Q: An aspartate on a helix of the target, the bacterial activator of 2-hydroxyglutaryl-CoA dehydratase, faces the third loops of both chains of an antibody Fv.

The target sequence is: MHQFLVGLDIGSTTVKAIVVDAATDKTIWQDYQRHETRQPEKVLEFLRRMEADAGIAAGNTRIFVTGSGGGTIAEMIGAKFVQEVHAVPRRREAPS

The starting Fv is: VH: EVQLVESGGGLVQPKGSLKLSCAASGFTFSNYWMNWVRQAPGKGLEWVARIKGKANNYVTYYADSVKDRFTISRDDSQSMLYLQMNNLKTEDTAMYYCVRNAIPYWGQGTSVTVSS VL: DIQMTQSPASLSASVGETVTITCRASGNIYRSLAWFQQKQGKSPQLLVYNANNLADGVPSRFSGSGSGTQYSLKINSLQPEDFGSYYCQHNDPESWTFGGGTKLEIK

Here is the predicted structure of the unmutated complex.
Amino acid sequence: MHQFLVGLDIGSTTVKAIVVDAATDKTIWQDYQRHETRQPEKVLEFLRRMEADAGIAAGNTRIFVTGSGGGTIAEMIGAKFVQEVHAVPRRREAPS
Amino acid sequence: EVQLVESGGGLVQPKGSLKLSCAASGFTFSNYWMNWVRQAPGKGLEWVARIKGKANNYVTYYADSVKDRFTISRDDSQSMLYLQMNNLKTEDTAMYYCVRNAIPYWGQGTSVTVSS
Amino acid sequence: DIQMTQSPASLSASVGETVTITCRASGNIYRSLAWFQQKQGKSPQLLVYNANNLADGVPSRFSGSGSGTQYSLKINSLQPEDFGSYYCQHNDPESWTFGGGTKLEIK
Repeated sequence: MHQFLVGLDIGSTTVKAIVVDAATDKTIWQDYQRHETRQPEKVLEFLRRMEADAGIAAGNTRIFVTGSGGGTIAEMIGAKFVQEVHAVPRRREAPS
Repeated sequence: EVQLVESGGGLVQPKGSLKLSCAASGFTFSNYWMNWVRQAPGKGLEWVARIKGKANNYVTYYADSVKDRFTISRDDSQSMLYLQMNNLKTEDTAMYYCVRNAIPYWGQGTSVTVSS
Repeated sequence: DIQMTQSPASLSASVGETVTITCRASGNIYRSLAWFQQKQGKSPQLLVYNANNLADGVPSRFSGSGSGTQYSLKINSLQPEDFGSYYCQHNDPESWTFGGGTKLEIK
């Protein structure tokens, strides 16, 4: 099975995202931007760009979310993409 | 290493047909959206068509200039992308490139000349 | 549909100069913009994606910037191998849109 892996890190001022091709371990997309307290809107913007650029979809992608409000945002992403999304505690539990 | 190799170009008369091929390697082809992009001699780049991946049910899109004349298709089992070009016009004369969505890699191109 | 207006169409510069190429989108493209370099007789190659992320192997004298509707590619300390054509590209789920291109020539 070949999948894309998406990491979203919602920090205090920025959202960071990465898409990795699981078969090659290569990064095929990344970005970070200030969210200006509009974290859900920025996350949705990133997801739409990842779809257009990398072709992520429910059938080929696993999404992991860390950081502030990750559980709520993971629920939003799951509803929007009909996708299994994992909220992961930041820092101490998710070494990169 | 990602490689894309186009073939099937050549000289064809107006209203003729031609089928281009692109052999892909170095990545899981079925996961990636694929495109054709063309460049007329001395001109800029023009997107022609897209076919999405397996997870997107292979949905296709076309530039208006080629809609109803060109058909993009793929064979994931052979890692091949195709462009069937029908009812060719002189303005279809160009180098045709096979291009993957991000990170985009381009083939070397195959030349199509439509001339009476 | 988003339209991309790239300027200038052609540019002459000397080795060692700094040049800037711009793209304007007809609407907000949310930094979904890439830059490609095409040397004479070759296929385009990715320089920058997401407005300011340098692709692997691209020299640091290249940089991209911009947001909203206006984007730029800057080449510091121009080298002989930098001459050729440059294209911006916007990507959305249905299609790609290319700018008209900029031919960078040696003065």

How should I read its mutations?

A: Structures and outcomes alike are computed, not measured, with each effect drawn from comparing modelled interfaces. Antibody residues carry VH or VL and are numbered sequentially along each chain; all others, including that aspartate, Asp53, are the target's.

Q: The first trial changes VH Trp33 to His and VH Asn56 to Tyr. The tryptophan rests on Glu51, Ala52 and Gly55; the asparagine grazes Gly55 and Ala57. Is the variant predicted to bind more strongly than the start, or more weakly?

A: More strongly, so it becomes the running best. VH His33 hydrogen-bonds to the Glu51 backbone, while VH Tyr56 covers Gly55 through Ala57 and bonds to the Ile56 backbone. Polar rings probably suit this exposed main chain, though either mutation could be responsible.

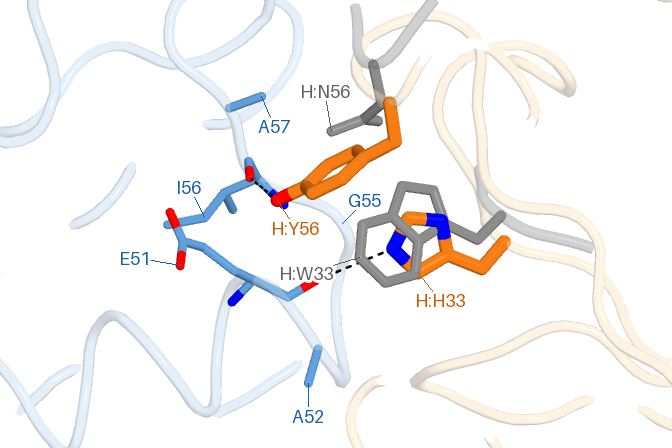
VH Trp33 to His and VH Asn56 to Tyr beside Glu51 and Gly55 through Ala57, with old side chains gray, new ones orange and target residues blue. Only one of the repeated predictions is pictured each time, with dashes for its possible hydrogen bonds; the text follows the consensus of the predictions, so the two can differ.

Q: Next come VH Arg50 to Leu, where the arginine skims Ala52, and VL Ser32 to Glu, where the serine lies near Arg49 and Asp53. In deciding what to keep, should we expect worse binding?

A: Yes, far worse. VH Leu50 makes no lasting contact. VL Glu32 forms a salt bridge with Arg49 but sits near Asp53, which loses contacts with VH Asn101 and VL Asn91. Repulsion is plausible, though removing the arginine may also hurt.

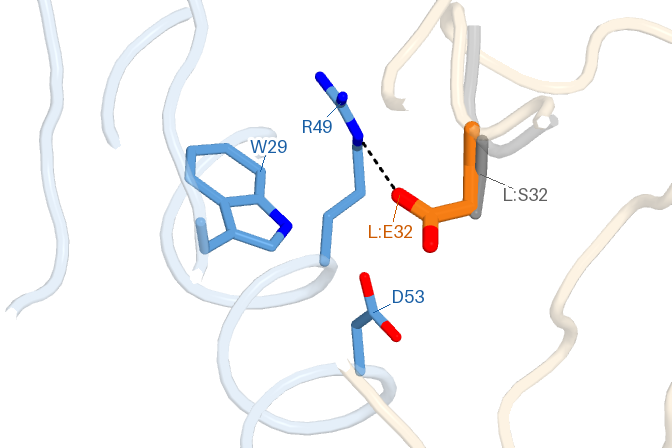
VL Ser32 to Glu with Trp29, Arg49 and Asp53.

Q: VH Ile103, in CDR-H3, leans on Ile28. Would VH Ile103 to Val be predicted to bind less well?

A: No, about as well, and the running best stands. Valine still reaches Ile28, so the extra carbon apparently adds little.

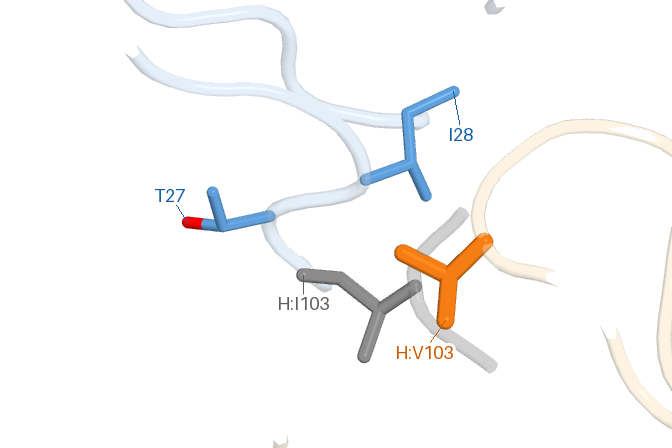
VH Ile103 to Val near Thr27 and Ile28.

Q: Take VH Asn31 to Tyr with VL Asn50 to His. The former asparagine touches Gln3 and Phe4; the latter lies against Trp29 and hydrogen-bonds to Arg49 and the Gln30 backbone. Is the prediction stronger or weaker?

A: Much weaker. The variant has no reliable modelled placement, so its contacts cannot explain the result or single out either mutation.

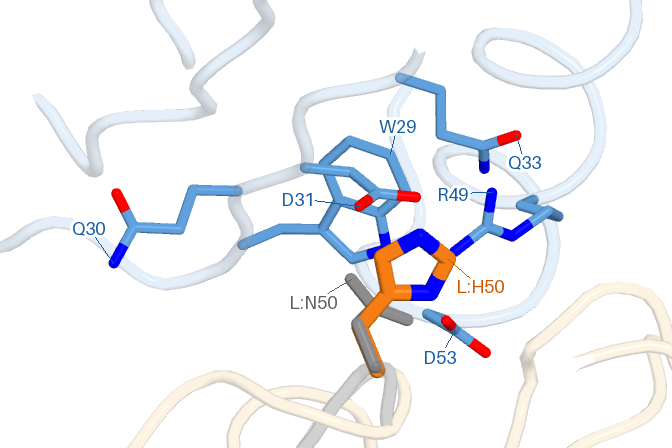
VL Asn50 to His, overlaid on the earlier design's pose, with Trp29, Gln30 and Arg49.

Q: Should we expect worse binding from VL Asn50 to Thr alone, given those same contacts?

A: Yes, far worse. Threonine keeps the Trp29 contact and the Gln30 backbone bond but loses the bond to Arg49. Asparagine's amide probably matters because it links the target's strand and helix.

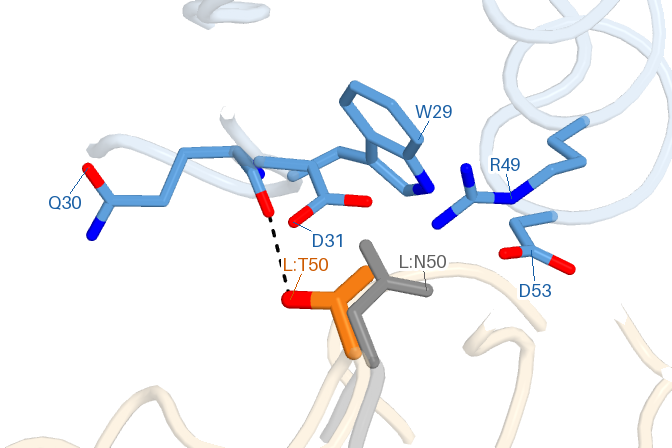
VL Asn50 to Thr among Trp29, Gln30 and Arg49.

Q: Back at the Ile28 contact, would VH Ile103 to Tyr be predicted to bind less well?

A: No, better, and it joins the running best. Its partner is still Ile28, so the contacts leave the gain unexplained; a broad ring may cover that hydrophobic side chain more fully.

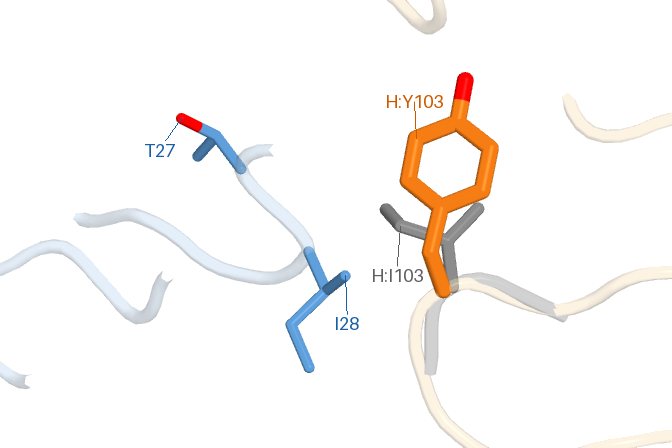
VH Ile103 to Tyr beside Thr27 and Ile28.

Q: VH Ala102 nestles against Asp53, and their backbones hydrogen-bond. Is VH Ala102 to Ile a stronger or weaker binder in the model?

A: A far weaker one. Isoleucine touches Ile28, Trp29, Asp53 and Ala54, but the backbone bond disappears and VH Tyr56 loses packing. The added bulk probably pushes the loop out of position.

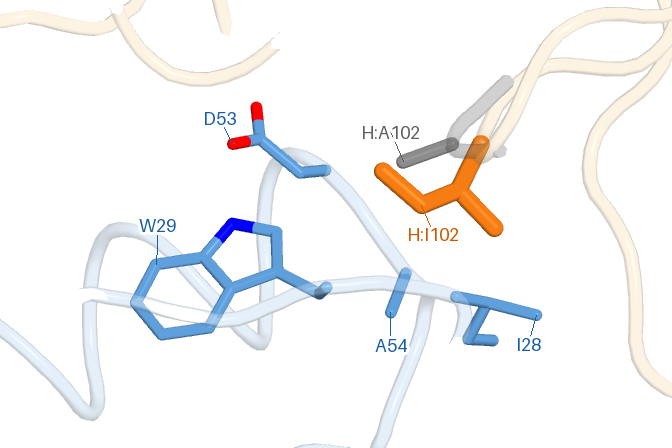
VH Ala102 to Ile among Ile28, Trp29, Asp53 and Ala54.

Q: Now VH Tyr103 to Lys, at Ile28, comes with VL Asn91 to Ser, where the asparagine touches and hydrogen-bonds to Asp53. Should we expect worse binding?

A: Yes, worse. Lysine still meets Ile28, and serine keeps the Asp53 bond without the packing. VL Tyr49 and VL Asn53 also lose their bonds to Gln30. Either substitution could loosen the fit.

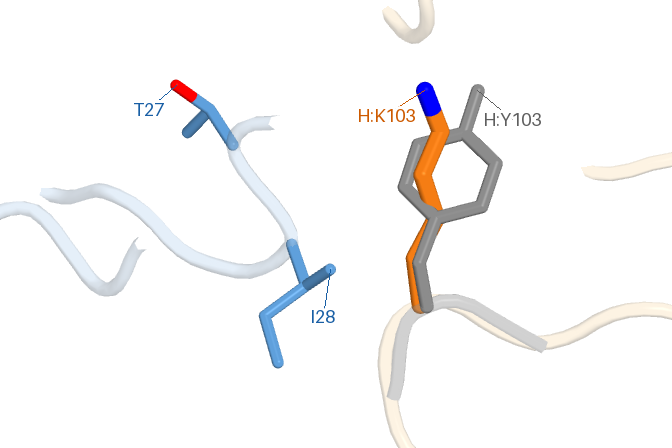
VH Tyr103 to Lys near Thr27 and Ile28.

Q: Would VH Ala102 to Ile with VH Tyr103 to Ile, at the Asp53 and Ile28 contacts respectively, be predicted to bind less well?

A: Yes, much less well. VH Ile103 touches Ile28, and VH Ile102 touches Asp53 and Ala54, again without the backbone bond. A smaller neighbor apparently cannot make room for it, and this also undoes the tyrosine's gain.

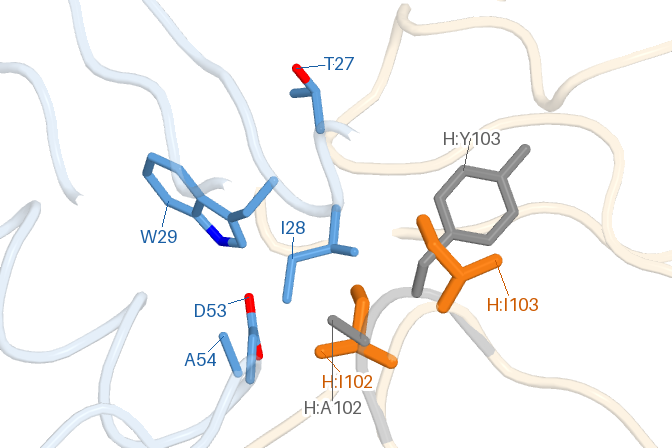
VH Ala102 to Ile and VH Tyr103 to Ile with Ile28, Asp53 and Ala54.

Q: Consider VH Tyr58 to Asn with VL Asn52 to Arg. Neither original residue has a lasting target contact. Is predicted binding stronger or weaker?

A: Stronger, and both mutations carry forward. VL Arg52 forms a salt bridge with Asp31, lies against the target's Tyr32 and bonds to its backbone. Nearby, VL Arg31 gains a bond to Gln33 and a salt bridge with Glu45. VH Asn58 stays off the target, so the new arginine is the likelier cause, though it is not tested alone.

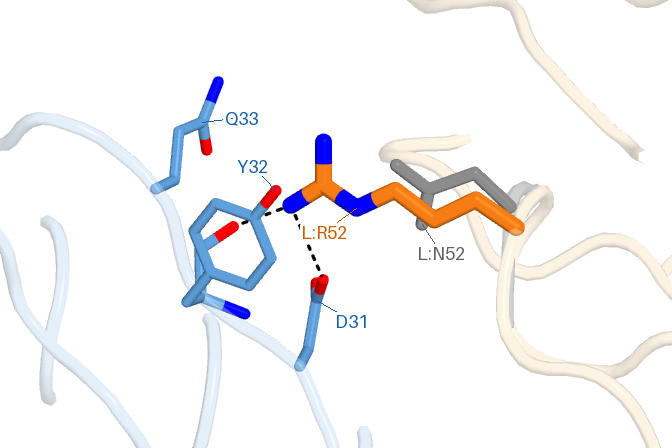
VL Asn52 to Arg beside the target's Asp31, Tyr32 and Gln33.

Q: The next trial pairs VL Arg52 to Glu, at that Asp31 site, with VL Tyr49 to Arg. This framework tyrosine covers Trp29 and Gln30 and bonds to the latter. Should we expect worse binding?

A: Yes, worse. VL Arg49 bonds to the Ile28 backbone instead, VL Glu52 only brushes the target's Tyr32, and VL Arg31 loses its recent gains. An acid probably suits Asp31 poorly, but the missing ring may contribute.

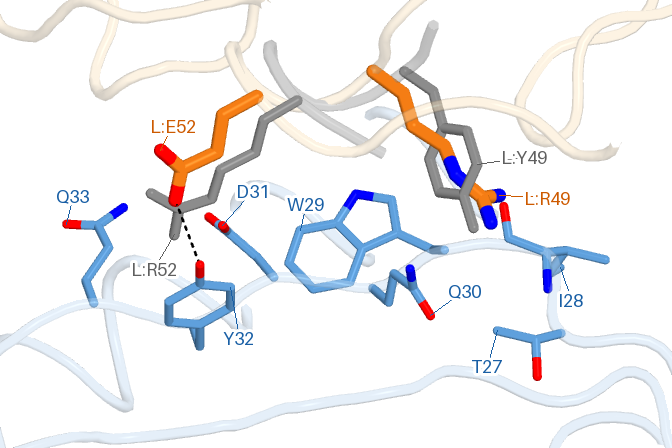
VL Tyr49 to Arg and VL Arg52 to Glu along the target strand from Thr27 to Gln33.

Q: In the running best, VL Asn91 rests against Asp53. Would VL Asn91 to Glu be predicted to bind less well?

A: Yes, far less well. Glutamate touches Ala52 and Asp53, placing like charges together, and VH Asn101 loses its bond to the Asp53 backbone. Repulsion is the likely reason, echoing the VL Glu32 variant.

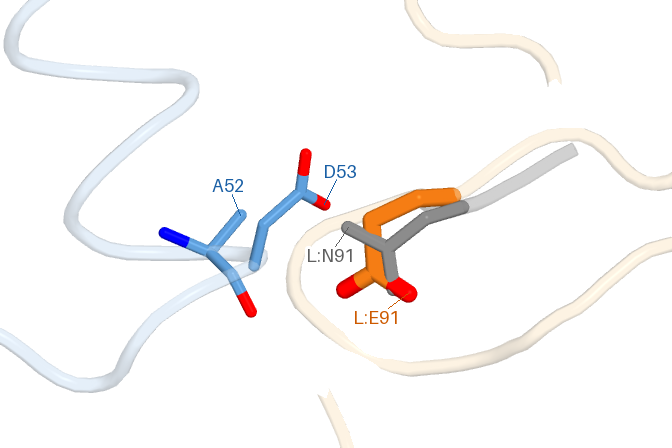
VL Asn91 to Glu with Ala52 and Asp53.

Q: VH Asn31 now touches Phe4 and bonds to the His2 backbone. Is VH Asn31 to Ser predicted to be stronger or weaker?

A: Neither; it binds equivalently and is not kept. Serine touches Gln3 and Phe4 without the His2 bond, while VH Thr28 shifts from His2 to Gln3. This edge seems able to trade contacts.

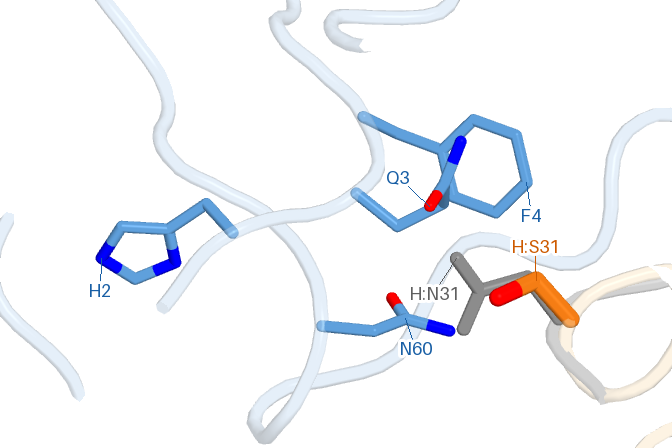
VH Asn31 to Ser near His2, Gln3 and Phe4.

Q: Then there is VH Tyr56 to Val with VL Asn50 to Met. The tyrosine covers Gly55 through Ala57; the asparagine links Gln30 and Arg49 beside Trp29. Should we expect worse binding?

A: Yes, far worse. Valine hardly reaches Ala57, and methionine touches Trp29 and Asp31 without the asparagine's hydrogen bonds. Both plausibly hurt, since neither side chain can replace the polar contacts.

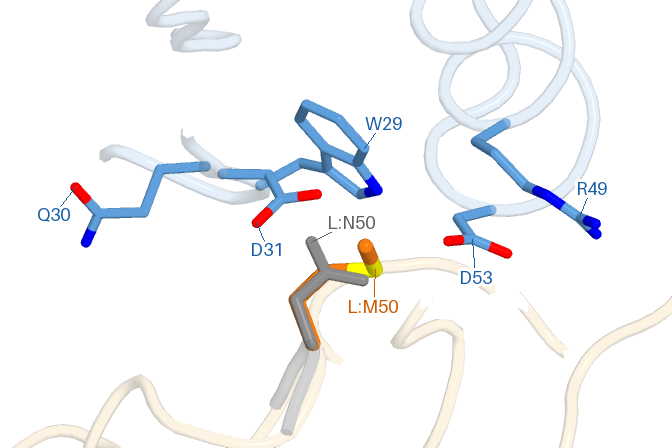
VL Asn50 to Met among Trp29, Gln30, Asp31 and Arg49.

Q: VH Tyr105 just grazes Lys26. Would VH Tyr105 to His be predicted to bind less well?

A: No, about as well, leaving the running best unchanged. Histidine makes no lasting contact, suggesting that the original touch contributes little.

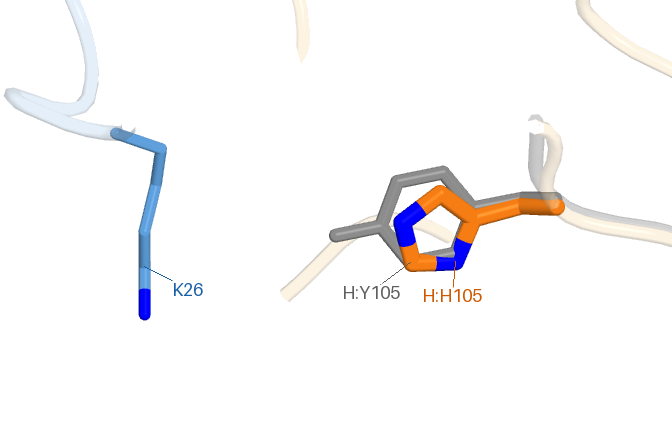
VH Tyr105 to His near Lys26.

Q: Which design is best overall?

A: The one carrying VH Trp33 to His, VH Asn56 to Tyr, VH Tyr58 to Asn, VH Ile103 to Tyr and VL Asn52 to Arg. It is predicted to bind far better than the start, with a confidently modelled interface.

Its sequence is: VH: EVQLVESGGGLVQPKGSLKLSCAASGFTFSNYHMNWVRQAPGKGLEWVARIKGKAYNNVTYYADSVKDRFTISRDDSQSMLYLQMNNLKTEDTAMYYCVRNAYPYWGQGTSVTVSS VL: DIQMTQSPASLSASVGETVTITCRASGNIYRSLAWFQQKQGKSPQLLVYNARNLADGVPSRFSGSGSGTQYSLKINSLQPEDFGSYYCQHNDPESWTFGGGTKLEIK

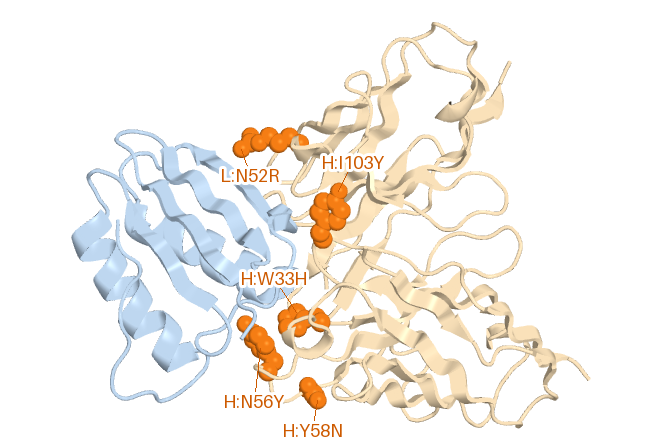
The whole final complex, with the target pale blue, the binder pale orange and side chains that differ from the start as orange spheres.

Q: What does this target want from a binder?

A: Around Asp53, the predictions favor a close, uncharged fit: small VH Ala102 and its backbone bond, supported by VH Asn101 and VL Asn91. They favor an amide at VL Asn50 linking Gln30 to Arg49, and an aromatic VH Tyr103 over Ile28.

With less certainty, because these mutations come in pairs, they favor polar rings at VH His33 and VH Tyr56 against the target's backbone, and a positive VL Arg52 facing Asp31. VH Asn31 and VH Tyr105 tolerate modest substitutions.

They argue against acids near Asp53 or Asp31, bulk in place of VH Ala102, and extra packing gained at the cost of the central hydrogen bonds.